# Reading a Helical Binder Against a DUF126 Domain, One Variant at a Time

The target is a DUF126 domain-containing protein from Pseudomonadota, and the chain used here may be only one domain of it. "DUF" marks a domain of unknown function. The binder is a 78-residue minibinder built from three helices.

Target sequence: MMALKSLVEGTASAPVLVLDAPISFWGGIDYLTGLIQDRSHPQNGKSIAGTCLVVSNIRGSGGTPGVLADTLRRGCGPAAIVIGYPDINTMTGIVVANRLYGSVFPMLLATPEQRAALVTGVRAVIDKDGSLALG

Starting binder sequence: MKEEEERDKEYLIKLLEAMKKALKKRIDDSDDEEKYKAYKEMLETAEKMQEEVEKAELSPEVIKALVEAAKKILNALQ

Backbone model:
């Protein structure tokens, strides 16, 4: 059980996917499939759909909030985000999606040590208070 | 109500100004390249967001969502 800082309150139960490099939701993800589409990304071709996505940073653009909100609405995005630094565009997209579509999508802030404890393939269960249980 | 919309918009602008101030401090205090780049991108985003808020007619629902988001972001920067 880890206690992470909650950037956006929500709940999720999903398998962890740890990314080895930052991603961009603008241009780096196929929003119909959730596949990483960046030839320079070490995990190009992997799907983020339905995962507890663990990443150090998300590279953003002004288009990210709308695209992320639509991706979440379609069910093609992650089920949760655990991130190393706050990201304005991502947080805005999640808050908009939760508020407009009634979703309960969580976004958590993790230290490098907390991120290192998260392992791809293990199921993470996230509660509203920012607690994360593996199992 | 138009008065509530104007109050919410003014509050959003104040939150964005506070966010920019906090980001500038984080940029000045950054001790690694990843932090520096992340906070610089956030500052640029906040500046663009404030410009759009000041000139656009936004629905009350969008303004309230943005206020909520800005409050959460500001809390994360403190």
């Amino acid at each position: 059980m880890m206690a992470l800082k909650s950037l956006v309150e929500g709940t999720a139960s999903a398998p962890v996917l740890v990314l080895d490099a930052p991603i961009s939701f603008w241009g780096g993800i196929d929003y119909l499939t959730g596949l990483i589409q960046d030839r320079s990304h070490p995990q190009n071709g992997k799907s983020i759909a339905g995962t507890c996505l663990v990443v150090s940073n998300i590279r953003g653009s002004g288009g990210t909030p709308g695209v992320l909100a639509d991706t979440l609405r379609r069910g093609c995005g992650p089920a949760a985000i655990v991130i190393g630094y706050p990201d304005i565009n991502t947080m805005t997209g999640i808050v908009v999606a939760n508020r407009l579509y009634g979703s309960v999508f969580p976004m958590l802030l993790a230290t490098p040590e907390q991120r290192a404890a998260l392992v791809t393939g293990v199921r993470a269960v996230i509660d509203k208070d920012g607690s994360l249980a593996l199992g | 109500m138009k008065e509530e919309e104007e109050r919410d918009k003014e509050y959003l602008i104040k939150l964005l100004e506070a966010m920019k101030k906090a980001l500038k401090k984080r940029i000045d205090d950054s001790d690694d390249e990843e932090k520096y780049k992340a906070y610089k991108e956030m500052l640029e985003t906040a500046e663009k967001m404030q410009e759009e808020v000041e000139k656009a007619e936004l629905s009350p629902e969008v303004i309230k969502a943005l206020v909520e988001a800005a409050k959460k972001i500001l809390n994360a920067l403190q």

The site centers on a target helix whose exposed face is mostly greasy: Ile88, Met91, Thr92, Val95 and Val96, with the positive charge of Arg99 further along. Just before it lies a loop with Tyr85 and Pro86. In the starting design, the binder's helix 2 covers the loop through Glu34, Lys35 and Met42, while Thr45 meets Ile88. Its helix 3 lies along the target helix through Ala65, Glu68, Ala69, Lys72 and Ile73, with Glu68 forming a salt bridge to Arg99. From helix 1, only Met19 packs against the target, at Ile88.

Every structure and every verdict on binding below is computed; nothing has been measured.

Each variant is compared with the baseline, meaning the best design so far. Mutations are kept only when a variant becomes the new baseline.

## 1. E34L/A46V

In this binder, E34L/A46V is predicted to reduce binding. In the baseline, the binder's Glu34 packs against the target's Tyr85, and Ala46 lightly touches Ile88. The model can't place the variant reliably, so neither new side chain has contacts worth reading. Leucine does remove a negative charge at position 34, but the contacts don't show whether that matters, or which mutation is to blame. The starting design remains the baseline.

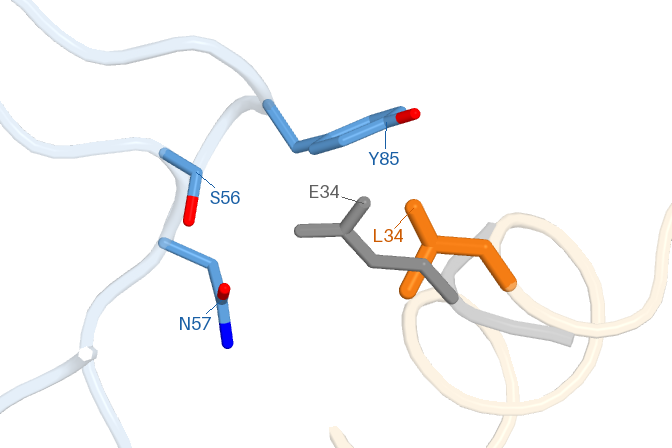
Close-up of E34L, with the old side chain gray, the new one orange and the target's Ser56, Asn57 and Tyr85 blue. In every panel, a dashed line is a polar contact in that particular model; a bond that most other predictions lack is treated as absent in the text.

## 2. M42I/T45Y

Substitution set M42I/T45Y, standing against the baseline: predicted to underperform it. Both positions are on helix 2, where Met42 packs on the target's Pro86 and Ile88, and Thr45 also packs on Ile88. With the two mutations, the binder has no dependable placement. Tyrosine is much bulkier than threonine, so crowding near Ile88 is a possible cause, though the pair can't be separated. The baseline stays unchanged.

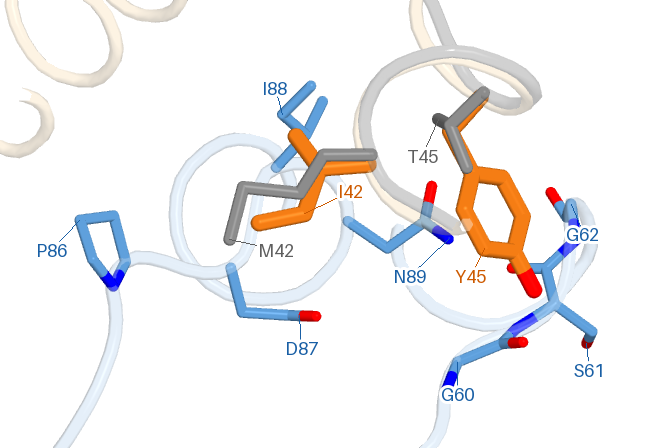
Close-up of M42I and T45Y, the variant laid onto the earlier design's pose, with the target's Gly60, Ser61, Gly62, Pro86, Asp87, Ile88 and Asn89.

## 3. E41H/M49N

Our model suggests that E41H/M49N greatly enhances recognition of the target. Glu41 only grazes the target's Arg59 and Gly60 in the baseline; His41 packs on Arg59, and its side chain hydrogen-bonds to the backbone of Gly60. Met49 has only light contact with Ile88 and Thr92, whereas Asn49 hydrogen-bonds to the target's Asn89.

Elsewhere, Glu34 gains a salt bridge to Arg115, Tyr39 packs on Tyr85, and Ala65 packs on Thr92. Met19, Met42 and Thr45 give up their packing on Ile88. The likely gain is polar side chains meeting polar partners, but the two mutations share the credit. Both are carried forward in the new baseline.

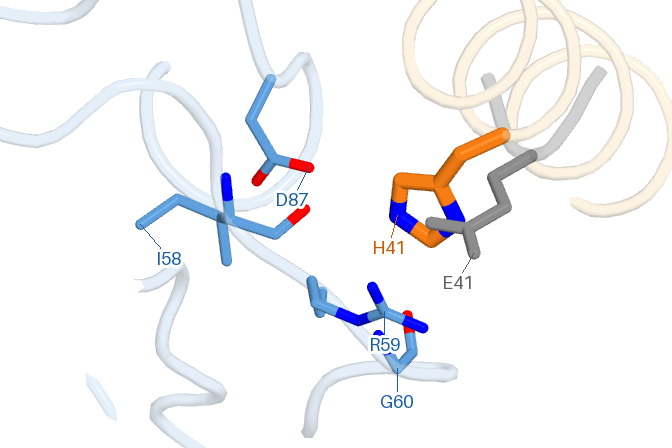
Close-up of E41H with the target's Ile58, Arg59, Gly60 and Asp87.

## 4. M42L/A65G

Introduced into the binder, M42L/A65G gives a predicted affinity that is about conserved. Met42 packs on the target's Pro86; Leu42 does so too and adds Ile88. On helix 3, Ala65 packs on Thr92 and Val95, while Gly65 merely brushes them and Arg99. Met19 and Thr45 regain packing on Ile88. Leucine is greasy like methionine, which may be why the loop contact survives. The baseline keeps Met42 and Ala65.

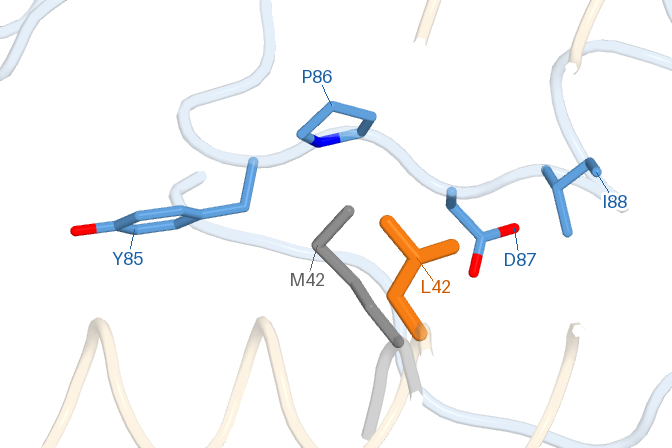
Close-up of M42L with the target's Tyr85, Pro86, Asp87 and Ile88.

## 5. A70F/K72E

Carrying A70F/K72E, the binder is expected to attach to the target far less firmly. Both positions are on helix 3 and have only light contacts in the baseline: Ala70 with the target's Ile88, and Lys72 with Ser6, Leu7 and Met91. The variant loses its reliable placement. A phenylalanine ring is far larger than alanine's side chain and may not fit so near Ile88, but the charge reversal at position 72 is an equally open suspect. Neither mutation is kept.

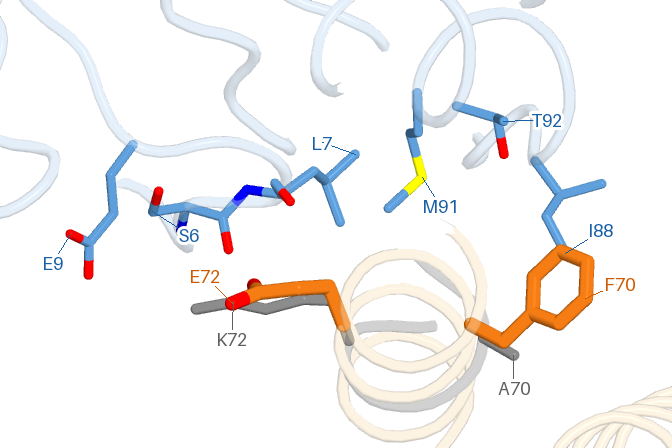
Close-up of A70F and K72E, the variant laid onto the earlier design's pose, with the target's Ser6, Leu7, Glu9, Ile88, Met91 and Thr92.

## 6. E34F/A76K

In this binder, E34F/A76K is predicted to reduce binding by a wide margin. Glu34 now packs on the target's Tyr85 and pairs with the positive charge of Arg115. Ala76, near the end of helix 3, lightly meets Lys5 and Leu109. No trustworthy arrangement emerges for the variant. Phenylalanine could still meet a tyrosine, but it has no charge to offer Arg115, which may explain part of the loss. The baseline stands.

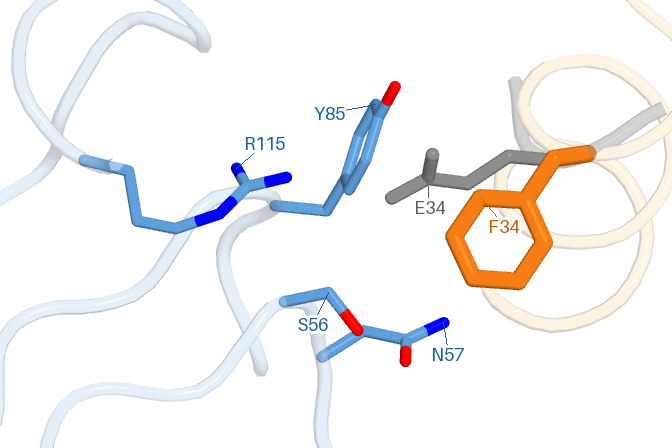
Close-up of E34F, the variant laid onto the earlier design's pose, with the target's Ser56, Asn57, Tyr85 and Arg115.

## 7. E34K/E61S

Substitution set E34K/E61S, standing against the baseline: predicted to underperform it badly. Glu34 holds the same contacts with the target's Tyr85 and Arg115 as before, and Glu61 on helix 3 skims Val96, Arg99 and Leu100. The model again fails to settle on a placement. Lysine would set a positive charge facing Arg115, so repulsion is a reasonable guess, although E61S also removes an acid near Arg99. The baseline is retained.

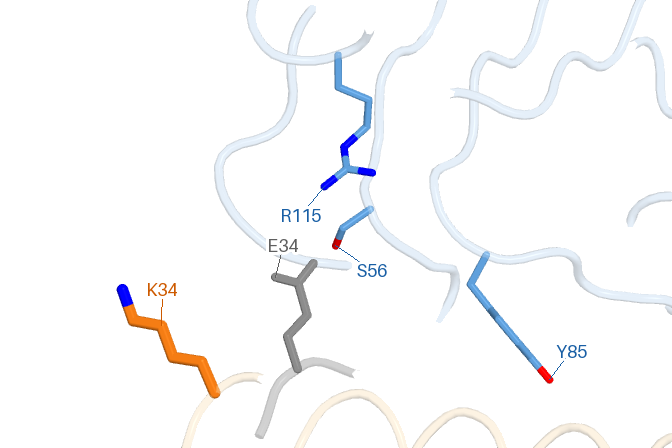
Close-up of E34K with the target's Ser56, Tyr85 and Arg115.

## 8. E68V/K72D

Our model suggests that E68V/K72D severely hinders recognition of the target. Glu68 makes a salt bridge to the target's Arg99 in the baseline; Val68 has no lasting contact. Lys72 touches Ser6, Leu7 and Met91, while Asp72 reaches only Leu7, and lightly. Glu34, over on helix 2, loses both Tyr85 and Arg115. Valine cannot pair with an arginine's charge, but this variant alone doesn't show which mutation does the damage. Both are dropped.

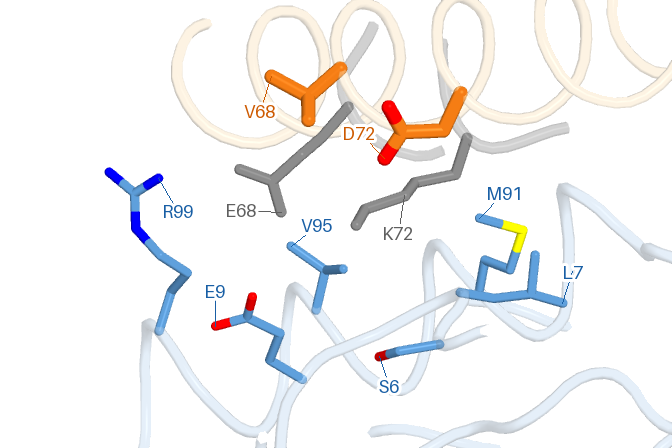
Close-up of E68V and K72D with the target's Ser6, Leu7, Glu9, Met91, Val95 and Arg99.

## 9. A38E/A69V

Introduced into the binder, A38E/A69V gives a predicted affinity that is heavily compromised. Locally, little seems wrong: Glu38 still packs on the target's Tyr85, as Ala38 did, and Val69 packs on Ile88, Met91 and Thr92 where Ala69 met Met91 alone. The losses are nearby, as Glu34 drops Tyr85 and Arg115, and Tyr39 drops Tyr85. A second acid one helical turn from Glu34 may disturb that corner. The baseline keeps both alanines.

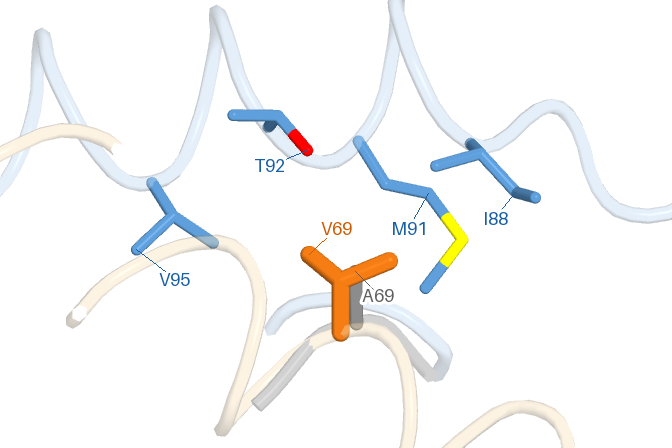
Close-up of A69V with the target's Ile88, Met91, Thr92 and Val95.

## 10. K48Q/A69G

Carrying K48Q/A69G, the binder is expected to attach to the target with about equal firmness. Lys48 has no steady contact in the baseline, and Gln48 only grazes the target's Gly62. Ala69 packs on Met91; Gly69 has just light contact with Ile88 and Met91. Trimming one methyl group removes little greasy surface, which fits the small effect. Neither mutation is adopted.

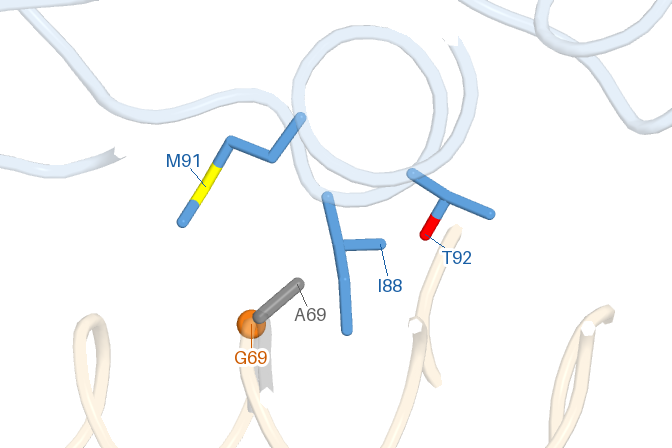
Close-up of A69G with the target's Ile88, Met91 and Thr92.

## 11. E34Q/K35I

In this binder, E34Q/K35I is predicted to reduce binding very substantially. The baseline's Glu34 packs on the target's Tyr85 and pairs with Arg115, while its neighbor Lys35 also packs on Tyr85. The variant has no placement the model trusts. Glutamine is close to glutamate in size but uncharged, so it cannot form the salt bridge; still, K35I changes the same patch and may share the blame. The baseline holds.

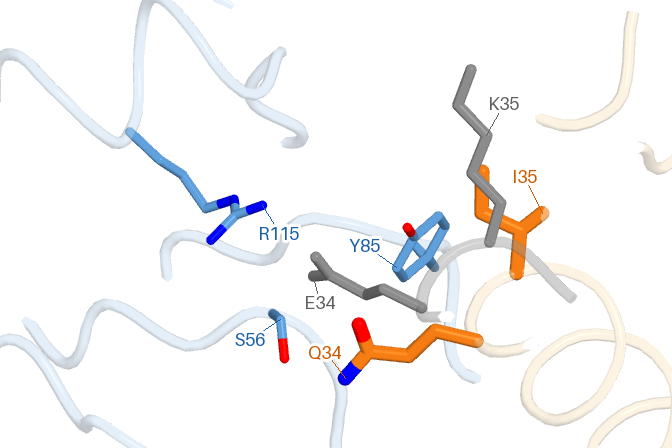
Close-up of E34Q and K35I with the target's Ser56, Tyr85 and Arg115.

## 12. K35L/K72Y

Substitution set K35L/K72Y, standing against the baseline: predicted to underperform it by a large margin. Lys35 packs on the target's Tyr85, and Lys72 lightly touches Ser6, Leu7 and Met91. Once more the binder's position becomes unreliable. Both mutations replace a charged, flexible side chain with an uncharged one, yet the baseline contacts are too modest to explain so large a drop. Both lysines stay.

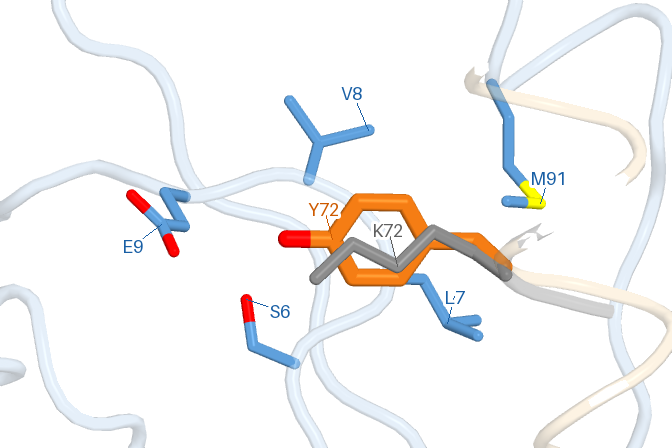
Close-up of K72Y, the variant laid onto the earlier design's pose, with the target's Ser6, Leu7, Val8, Glu9 and Met91.

## 13. A38G/E61D

Our model suggests that A38G/E61D strongly hinders recognition of the target. Ala38 packs on the target's Tyr85, and Glu61 skims Val96, Arg99 and Leu100. Neither replacement can be located with confidence. Glycine has no side chain to pack and tends to loosen helices, which could hurt in the middle of helix 2. Aspartate keeps the charge at position 61 but is shorter, and its share is unknown. The baseline is unchanged.

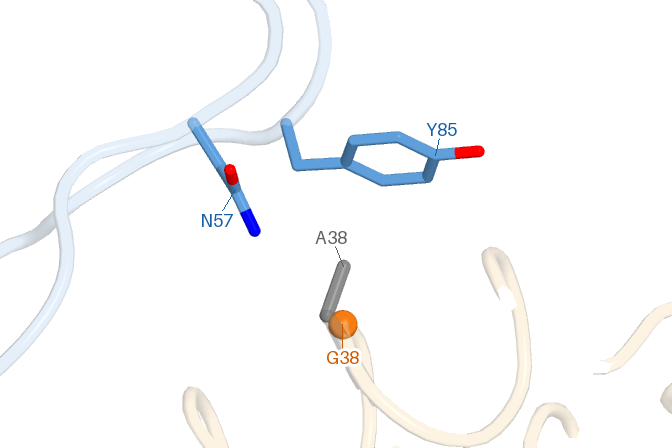
Close-up of A38G, the variant laid onto the earlier design's pose, with the target's Asn57 and Tyr85.

## 14. L16I/E68V

Introduced into the binder, L16I/E68V gives a predicted affinity that is roughly conserved. Leu16 on helix 1 barely meets the target's Ile88, and Ile16 has no steady contact. Glu68 trades its salt bridge with Arg99 for Val68's light touch on Val95 and Arg99. So E68V appears tolerable here, which shifts suspicion for variant 8 toward K72D. A salt bridge exposed to water often contributes modestly, which may apply here. The baseline keeps Leu16 and Glu68.

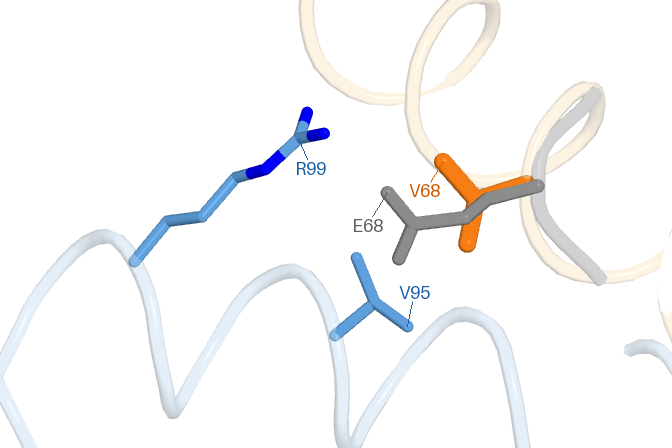
Close-up of E68V with the target's Val95 and Arg99.

## 15. A38S/H41W

Carrying A38S/H41W, the binder is expected to attach to the target more firmly. Ser38 keeps Ala38's packing on the target's Tyr85 and adds a hydrogen bond to Asn57. Trp41 gives up His41's bond to the Gly60 backbone but still packs on Arg59, and Met42 now packs on Tyr85 too. A small hydroxyl and a broad aromatic ring both plausibly suit this loop, though their shares can't be split. Both mutations join Asn49 in the new baseline.

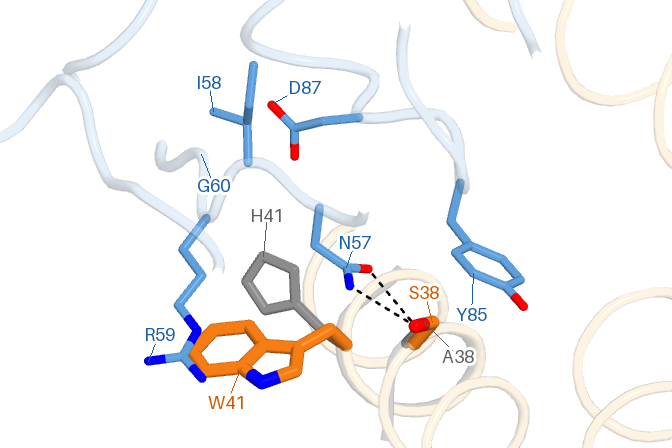
Close-up of A38S and H41W with the target's Asn57, Ile58, Arg59, Gly60, Tyr85 and Asp87.

## 16. W41H/M42Q

In this binder, W41H/M42Q is predicted to reduce binding. His41 recovers the hydrogen bond to the target's Gly60 backbone but loses Trp41's packing on Arg59. Met42 had packed on Tyr85 and Pro86; Gln42 instead hydrogen-bonds to Asp87 and to the backbone of Pro86 and Ile88. The binder shifts, and Glu34 loses Tyr85 and Arg115 while Asn49 loses Asn89. The new polar contacts apparently don't repay those losses. Trp41 and Met42 remain.

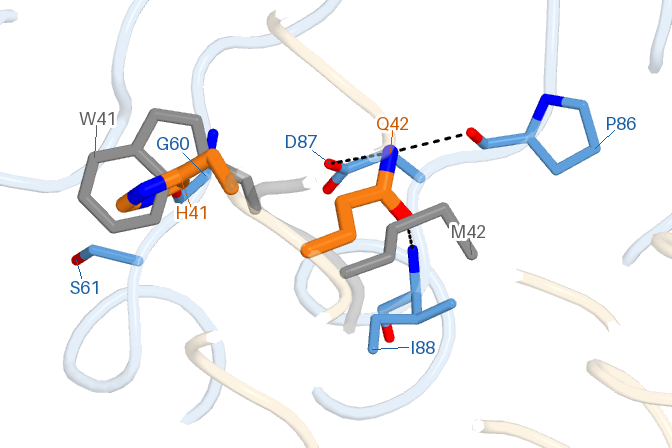
Close-up of W41H and M42Q, the old binder laid onto the new pose, with the target's Gly60, Ser61, Pro86, Asp87 and Ile88.

## 17. K37E/A65G

Substitution set K37E/A65G, standing against the baseline: predicted to match it, more or less. Position 37 has no steady contact with the target as either lysine or glutamate. Ala65 packs on Thr92 and Val95, and Gly65 only brushes them and Arg99, just as in variant 4. Losing a single methyl group again seems to cost little. The baseline keeps Lys37 and Ala65.

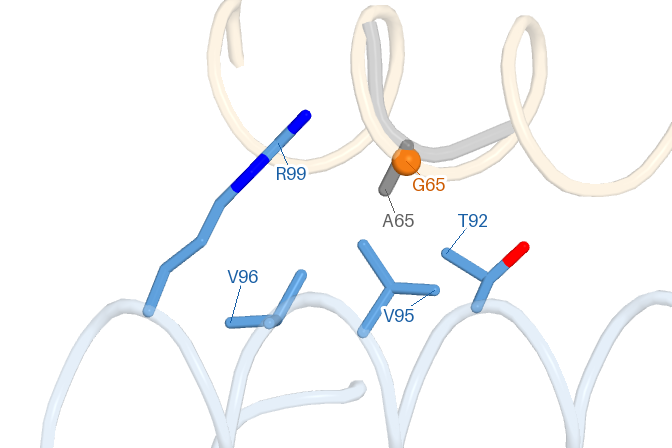
Close-up of A65G with the target's Thr92, Val95, Val96 and Arg99.

## 18. E34Q/E52Y

Our model suggests that E34Q/E52Y drastically hinders recognition of the target. Glu34 now hydrogen-bonds to the target's Tyr85 as well as packing on it, and keeps its salt bridge to Arg115. Glu52, at the far end of helix 2, just touches Gly62. The variant has no credible placement. As in variant 11, glutamine lacks the charge to pair with Arg115, but E52Y could also contribute. The baseline survives intact.

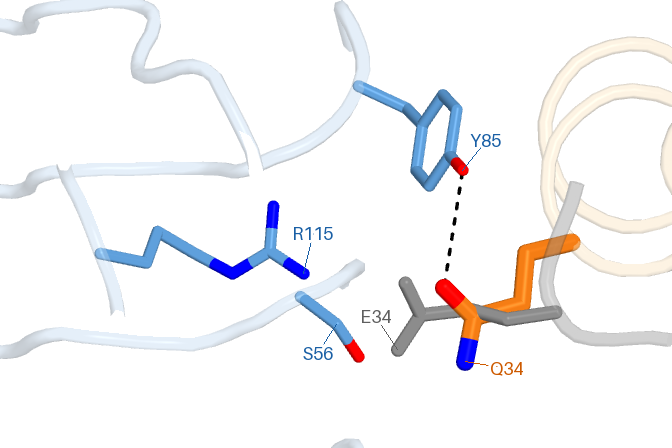
Close-up of E34Q with the target's Ser56, Tyr85 and Arg115.

## 19. E52D/A65E

Introduced into the binder, E52D/A65E gives a predicted affinity that is severely compromised. Asp52 moves from Gly62 to light contact with the target's Ile88 and Asn89. Glu65 leaves Thr92 and Val95, forming a salt bridge to Lys5 and packing on Met91 in a different overall pose. A long, charged side chain probably suits the greasy spot beside Val95 poorly, though E52D is not ruled out. The baseline is not replaced.

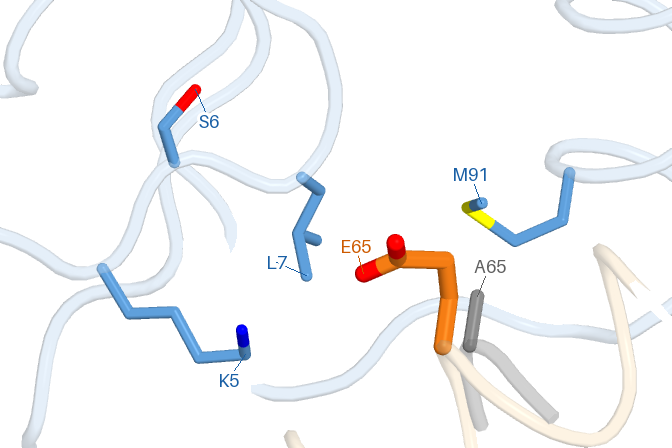
Close-up of A65E, the old binder laid onto the new pose, with the target's Lys5, Ser6, Leu7 and Met91.

## The best design

The best design is variant 15, which carries A38S, E41W and M49N relative to the start. It is predicted to bind far better than the starting design, with a confidently modeled interface.

Final binder sequence: MKEEEERDKEYLIKLLEAMKKALKKRIDDSDDEEKYKSYKWMLETAEKNQEEVEKAELSPEVIKALVEAAKKILNALQ

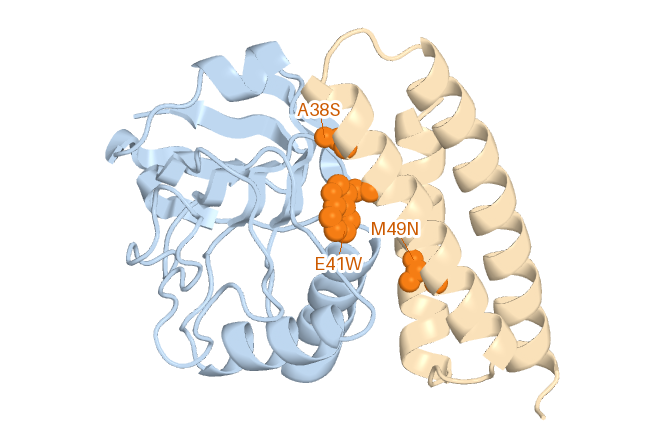
The whole final complex, with the target pale blue, the binder pale orange and the side chains that differ from the start shown as orange spheres.

## What this target wants from a binder

The predictions favor a helix 2 that grips the target's loops with mixed chemistry. Position 34 appears to want glutamate, which reaches both Tyr85 and Arg115: leucine, phenylalanine, lysine and glutamine all appear in losing variants, though always beside a second mutation. Position 38 favors something small, with serine adding a bond to Asn57; glycine and glutamate each sit in poor pairs. At position 41, histidine and then tryptophan accompany the gains, making an aromatic side chain near Arg59 a sensible choice. Position 42 should stay greasy and flexible: leucine is tolerated, while isoleucine and glutamine come with losses. Asparagine at 49, facing Asn89, arrives with the largest gain but is never tested alone.

Helix 3 needs a slim, greasy face against Thr92, Val95 and Met91. Alanine or glycine serves at positions 65 and 69, while glutamate at 65 and valine at 69 appear in failed pairs. Ile73 is never varied, but it packs on Pro86, Ile88 and Met91 in the final model. Glu68 pairs with Arg99, yet valine there can be tolerated. Lysine is the safer choice at 35 and 72, since every replacement tried falls in a much weaker variant, for reasons the contacts leave unclear.

Above all, the predictions advise against judging a mutation by its own new contacts. Gln42, Val69 and Glu65 all gain some, yet their variants lose ground as contacts elsewhere give way.